Interviewer: What chemical problem does this site pose?

Designer: It mixes aromatic rings, charged side chains and loop backbone, so a binder must cover greasy surface without leaving polar groups stranded. The target is the Activator of Hsp90 ATPase homologue 1/2-like C-terminal domain-containing protein from a Chloroflexota bacterium.

Interviewer: The target sequence is: MSNPKLEYQAYVRTTPGKLWDAITSPEQTRQYFYGLAVTSDWKPGASIKHLFPDGKSQVEGKVLEVEPGRKIVHTFATTGSTDGASRVTWEIQPMGAVTLLTLTHDDFDGETDTYRSVARGWNPVVSGLKTLLETGKPLEIPAPETAATG

The starting 92-residue minibinder is: GKIKMRNISGFSPEKIKEKKGKYLLVIIFVLPLGKKAKVRVLIVDEDYEVLFENEEIVSKKEAKKFVREIKKDIKKELKKYGYDKKIQFPVF

How are changes judged?

Designer: Each trial is compared with the template, the best design so far. All structures and outcomes here are computed, not measured.

Interviewer: What does p.Val91Gln do?

Designer: Predicted binding is about the same. On binder strand 4, valine rests against target Tyr34, whereas glutamine makes a backbone hydrogen bond to it, perhaps an even trade. The template stays.

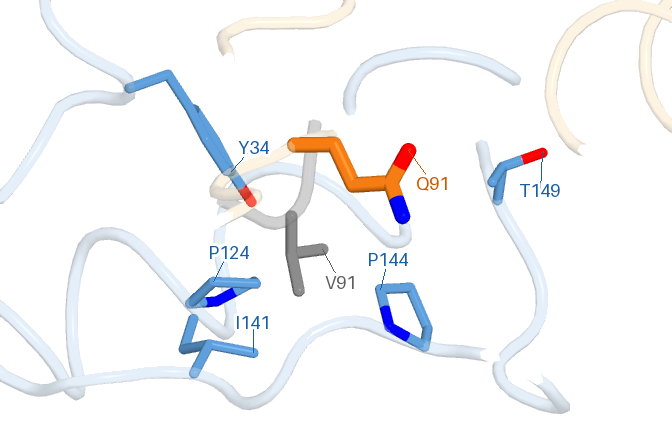
The p.Val91Gln site near target Tyr34, with the old side chain gray, the new one orange and target residues blue. Only one of the repeated predictions is pictured each time, with dashes for its possible hydrogen bonds; only those that persist from model to model count as bonds in the text.

Interviewer: And p.Tyr23Leu/p.Phe89Met/p.Val91Ser?

Designer: It performs comparably in silico and is not kept. Methionine preserves phenylalanine's contact with target Ala143, serine only grazes target Tyr34, and the loop leucine gives up a marginal contact with target Glu140.

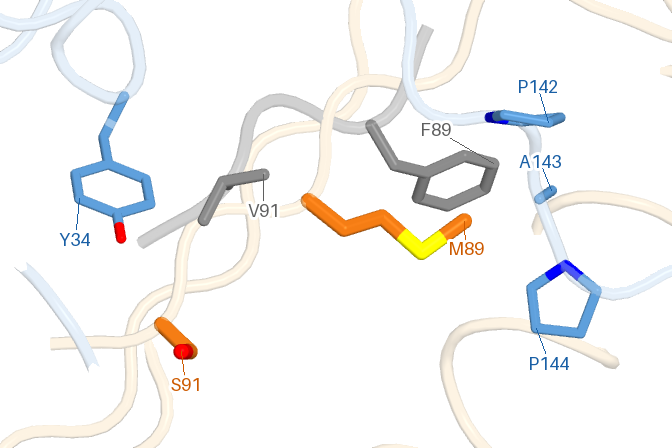
Mutations p.Val91Ser/p.Phe89Met near target Tyr34 and Ala143, with the old binder overlaid on the new pose.

Interviewer: What about p.Gln88His?

Designer: Expected binding hardly changes, so the template stands. This strand 4 glutamine only skims target Glu140 through Pro142, and histidine finds no lasting partner.

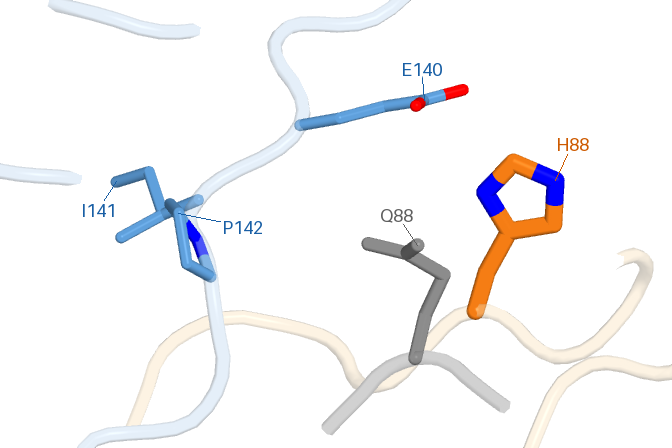
Mutation p.Gln88His beside target Glu140, Ile141 and Pro142.

Interviewer: How does p.Val50His/p.Lys60Arg/p.Gln88Arg fare?

Designer: It is a poorer predicted binder. In the template, binder Val50 meets target Pro53 and Asp54, and binder Lys60 pairs with target Asp113. Disturbing either could matter, but the variant cannot be placed reliably.

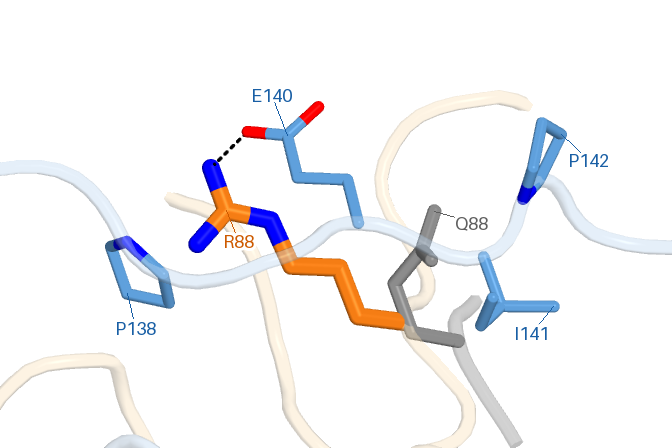
Mutation p.Gln88Arg near target Pro138 and Glu140.

Interviewer: What happens with p.Leu31Asn?

Designer: It is predicted to improve binding and becomes the template. On strand 1, leucine leans on target Thr78, while asparagine hydrogen-bonds to target Gln58. A small amide seems to suit these polar neighbours better than a hydrocarbon.

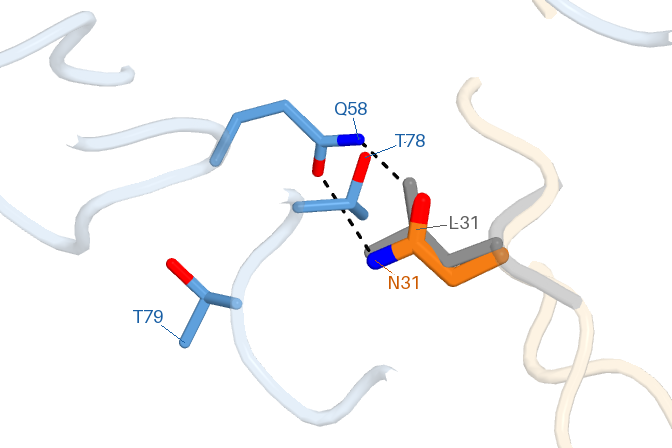
Mutation p.Leu31Asn among target Gln58, Thr78 and Thr79.

Interviewer: And p.Leu25Met/p.Leu42Tyr/p.Arg68Asp?

Designer: That is expected to be a much weaker binder, with no dependable placement. Binder Leu42, on strand 2, lies against target Phe52 and Asp54, while the other two positions contribute little contact. Tyrosine may fit badly there, though its effect is not isolated.

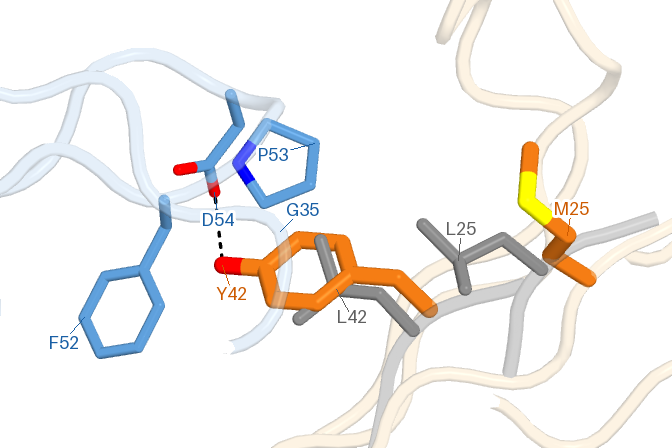
Mutations p.Leu42Tyr/p.Leu25Met near target Gly35, Phe52 and Asp54.

Interviewer: What comes of p.Lys64Gln/p.Lys72Gln/p.Phe92Tyr?

Designer: It roughly matches the template in silico and is set aside. Neither helix 2 position holds the target before or after. The new tyrosine reaches target Gly150 without evident benefit.

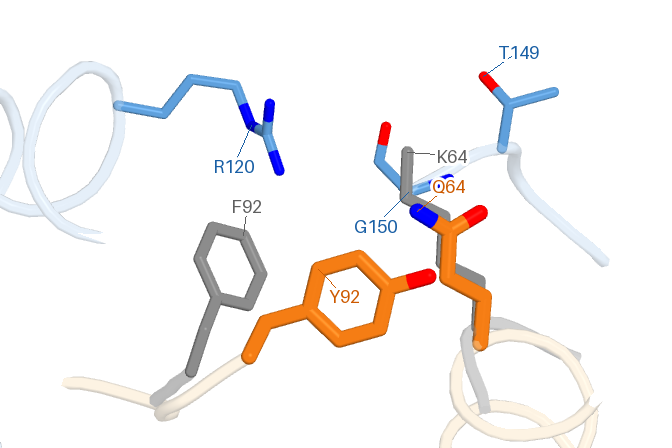
Mutations p.Phe92Tyr/p.Lys64Gln near target Arg120, Thr149 and Gly150.

Interviewer: How about p.Tyr48His/p.Glu53Leu/p.Phe89Leu?

Designer: It underperforms in silico. The loop histidine keeps tyrosine's hydrogen bond to the backbone of target Arg30 but loses target Pro53. Binder Leu53 meets target Asp54, while binder Leu89 lets go of target Ala143. The binder also shifts, separating its Leu42 from target Phe52, so the cost may be distributed.

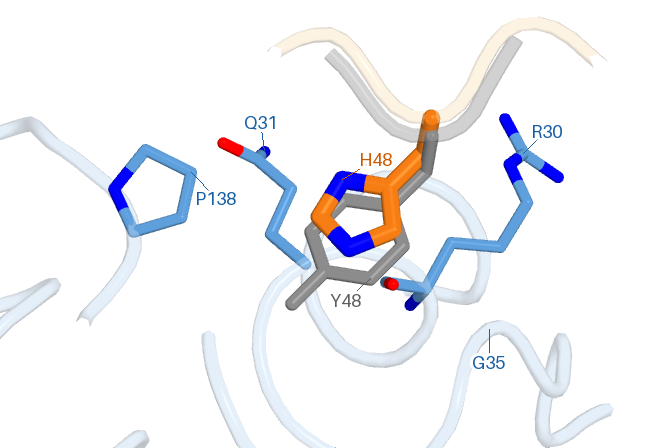
Mutation p.Tyr48His near target Arg30 and Gln31, with the old binder overlaid on the new pose.

Interviewer: And p.Phe29Asn/p.Glu53Ser/p.Gln88Arg?

Designer: This is expected to be a much stronger binder and becomes the template. On strand 1, Phe29 covers target Tyr34, Leu36, Phe52 and Gln58; asparagine retains only Phe52. The pose moves, and binder Phe92 reaches target Leu36 and Phe52, plausibly using the vacated space. Binder Arg88 replaces a hydrogen bond to target Leu139 with a salt bridge to target Glu140, while binder Ser53 remains peripheral. Binder Asn31 switches its hydrogen bond to the backbone of target Thr79. No single mutation can take the credit.

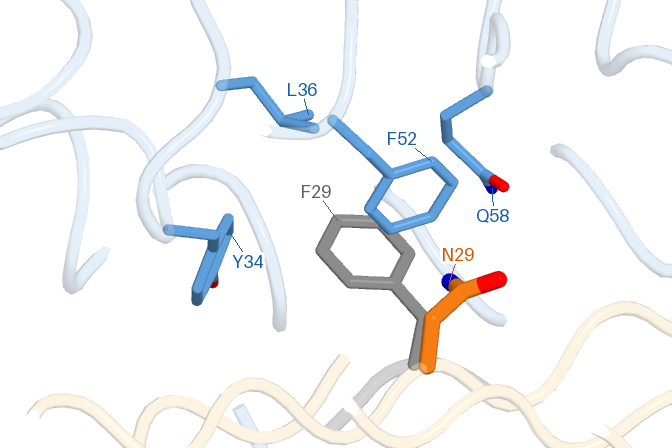
Mutation p.Phe29Asn among target Tyr34, Leu36, Phe52 and Gln58.

Interviewer: What does p.Asn29Gln/p.Leu42Ser/p.Ile57Thr do?

Designer: It is predicted to impair binding severely, leaving the pose uncertain. Binder Asn29 and Leu42 both touch target Phe52 in the template, so lengthening one and shrinking the other may spoil that fit. Binder Ile57 has no stable contact to lose.

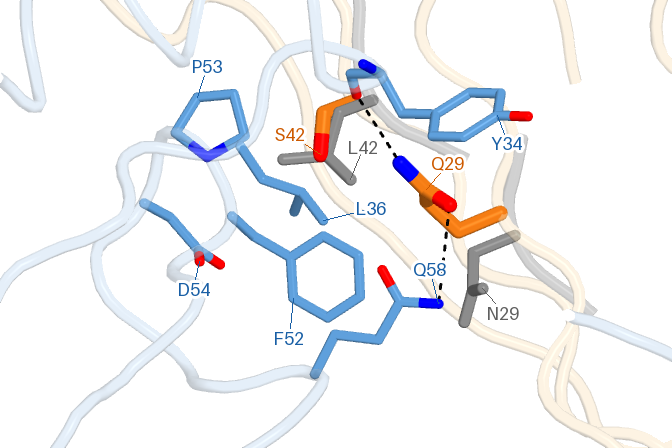
Mutations p.Asn29Gln/p.Leu42Ser around target Phe52, Asp54 and Gln58.

Interviewer: And p.Ile27Val/p.Tyr48Lys/p.Phe92Leu?

Designer: It is a far poorer predicted binder, without a trustworthy pose. The template's Ile27 and Phe92 both meet target Phe52, and its Tyr48 holds target Arg30. Trimming the isoleucine and removing two rings probably sacrifices close packing.

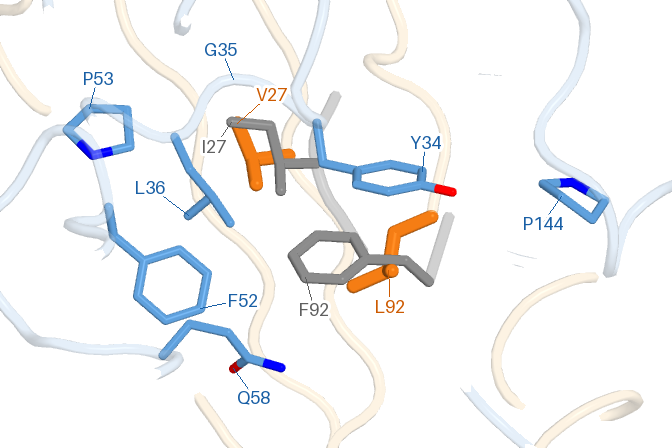
Mutations p.Phe92Leu/p.Ile27Val near target Tyr34, Leu36, Phe52 and Pro53.

Interviewer: How does p.Tyr23Phe/p.Arg88Glu/p.Phe89Trp compare?

Designer: A weaker binder is expected. Glutamate turns the salt bridge with target Glu140 into a meeting of negative charges, a likely penalty. Tryptophan gains target Ala143 and binder Phe23 has no regular partner, while binder Ile27 and Phe92 both lose target Phe52.

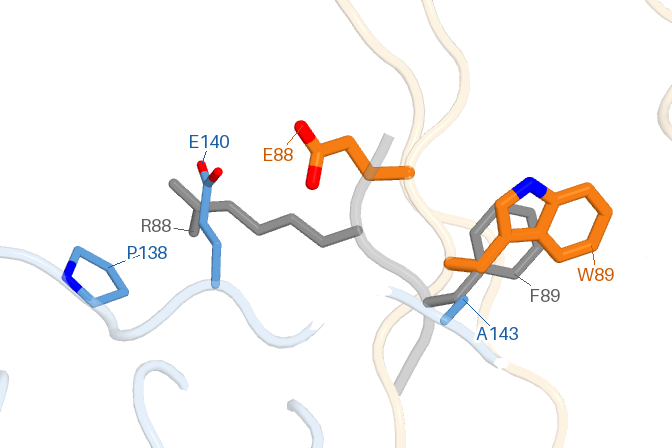
Mutations p.Arg88Glu/p.Phe89Trp beside target Glu140 and Ala143.

Interviewer: What about p.Asn29Asp/p.Glu55Asp/p.Lys60Leu?

Designer: It underperforms badly in silico. Binder Asp29 gains a hydrogen bond to target Gln58, and binder Asp55 a salt bridge to target Lys56. However, leucine removes helix 2's salt bridge to target Asp113, and binder Phe92 leaves target Leu36 and Phe52. The new polar bonds apparently cannot compensate.

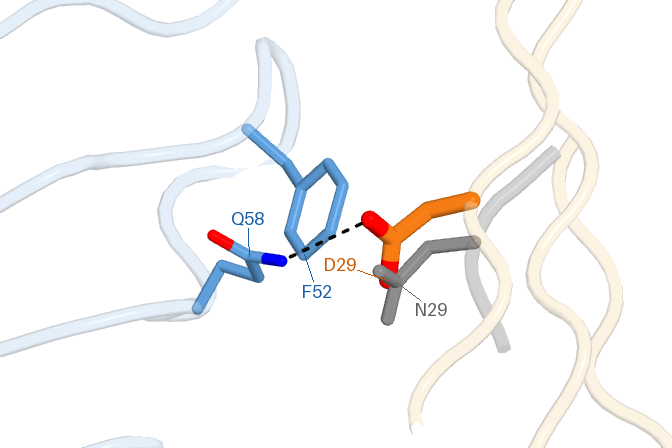
Mutation p.Asn29Asp beside target Phe52 and Gln58.

Interviewer: And p.Asn31Val/p.Tyr48Trp/p.Val91Ser?

Designer: Together they are predicted to impair binding greatly. Valine loses the hydrogen bond to target Thr79, and tryptophan loses the one to target Arg30 despite covering more surface. Serine bonds to the backbone of target Leu139, but the binder moves and its Phe92 again leaves target Leu36 and Phe52.

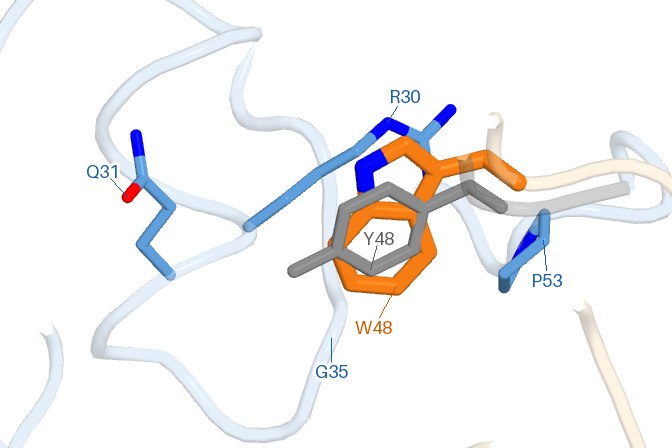
Mutation p.Tyr48Trp near target Arg30, Gly35 and Pro53.

Interviewer: What happens with p.Ile27Arg/p.Asn31Met/p.Lys71Tyr?

Designer: The prediction is a much weaker binder whose placement is unresolved. Arginine puts charge where isoleucine meets target Gly35, Phe52 and Pro53, and methionine lacks asparagine's hydrogen-bonding amide. Either could hurt; binder Lys71 only brushes the target.

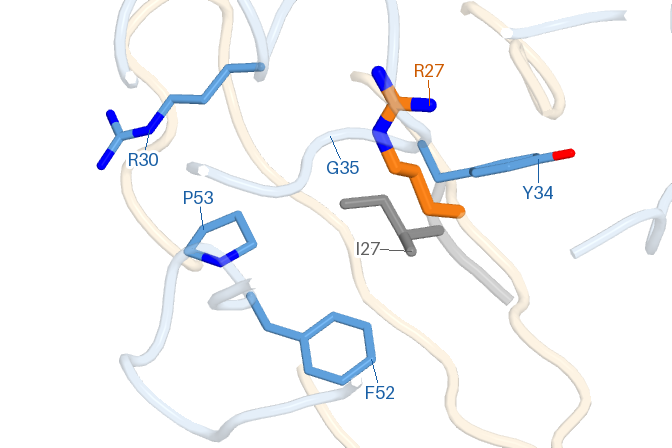
Mutation p.Ile27Arg near target Gly35, Phe52 and Pro53.

Interviewer: How about p.Glu46Asp/p.Phe66Leu/p.Pro90Val?

Designer: It outperforms the template in silico and replaces it. On strand 4, valine contacts target Tyr34 as proline does, and binder positions 46 and 66 have no persistent target contact either way. Binder Leu42 adds target Pro53, but the contacts do not clearly explain the gain.

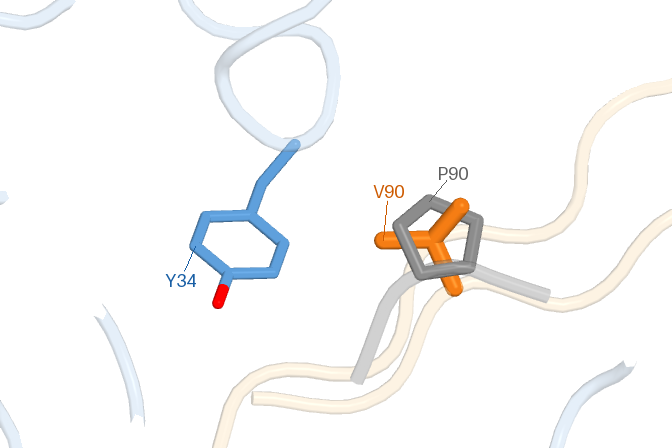
Mutation p.Pro90Val beside target Tyr34.

Interviewer: And p.Leu42His/p.Tyr48His/p.Val91Pro?

Designer: It is a far poorer predicted binder, and its pose is unreliable. Histidines replace the leucine lying against target Phe52, Pro53 and Asp54 and the tyrosine holding target Arg30. Those contacts may suffer, and proline could distort strand 4.

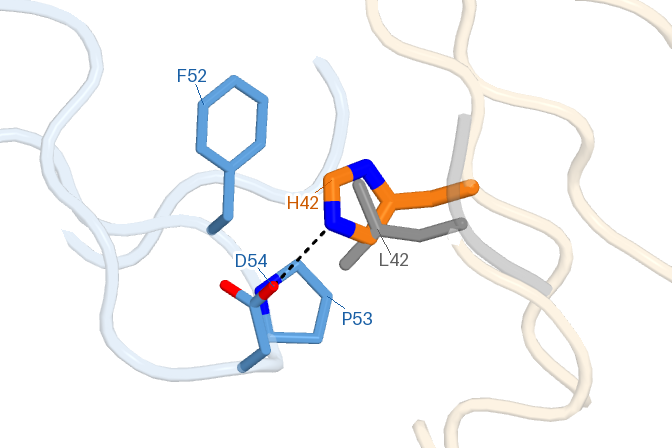
Mutation p.Leu42His near target Phe52, Pro53 and Asp54.

Interviewer: Which design is best overall?

Designer: The one carrying p.Phe29Asn/p.Leu31Asn/p.Glu46Asp/p.Glu53Ser/p.Phe66Leu/p.Gln88Arg/p.Pro90Val. It is a far better predicted binder than the start, with a confidently modelled interface. Its sequence is: GKIKMRNISGFSPEKIKEKKGKYLLVIINVNPLGKKAKVRVLIVDDDYEVLFSNEEIVSKKEAKKLVREIKKDIKKELKKYGYDKKIRFVVF

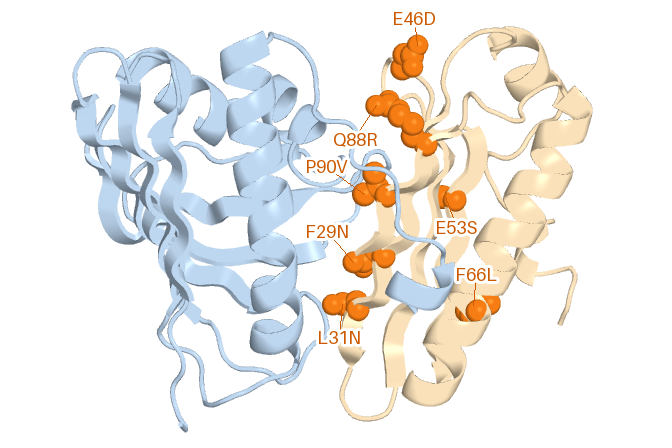
The final complex, with the target pale blue, the binder pale orange and side chains that differ from the start as orange spheres.

Interviewer: What does this target want from a binder?

Designer: The predictions favor hydrophobic cover over target Tyr34, Leu36, Phe52 and Pro53, supplied by binder Ile27, Leu42, Val44, Val50, Val90 and the ring of Phe92. They favor small neutral amides at binder positions 29 and 31, although only the change at 31 is tested alone, and a tyrosine at 48 bonding to the backbone of target Arg30.

Around that patch, they favor complementary charges: binder Arg40, Glu55, Lys60 and Arg88 pair with target Asp54, Lys56, Asp113 and Glu140, respectively. The warnings come from combined mutations and are less certain: avoid a negative charge facing target Glu140, charge at binder positions 27 or 29, polar replacements for binder Leu42, and new polar bonds bought by uncovering target Phe52.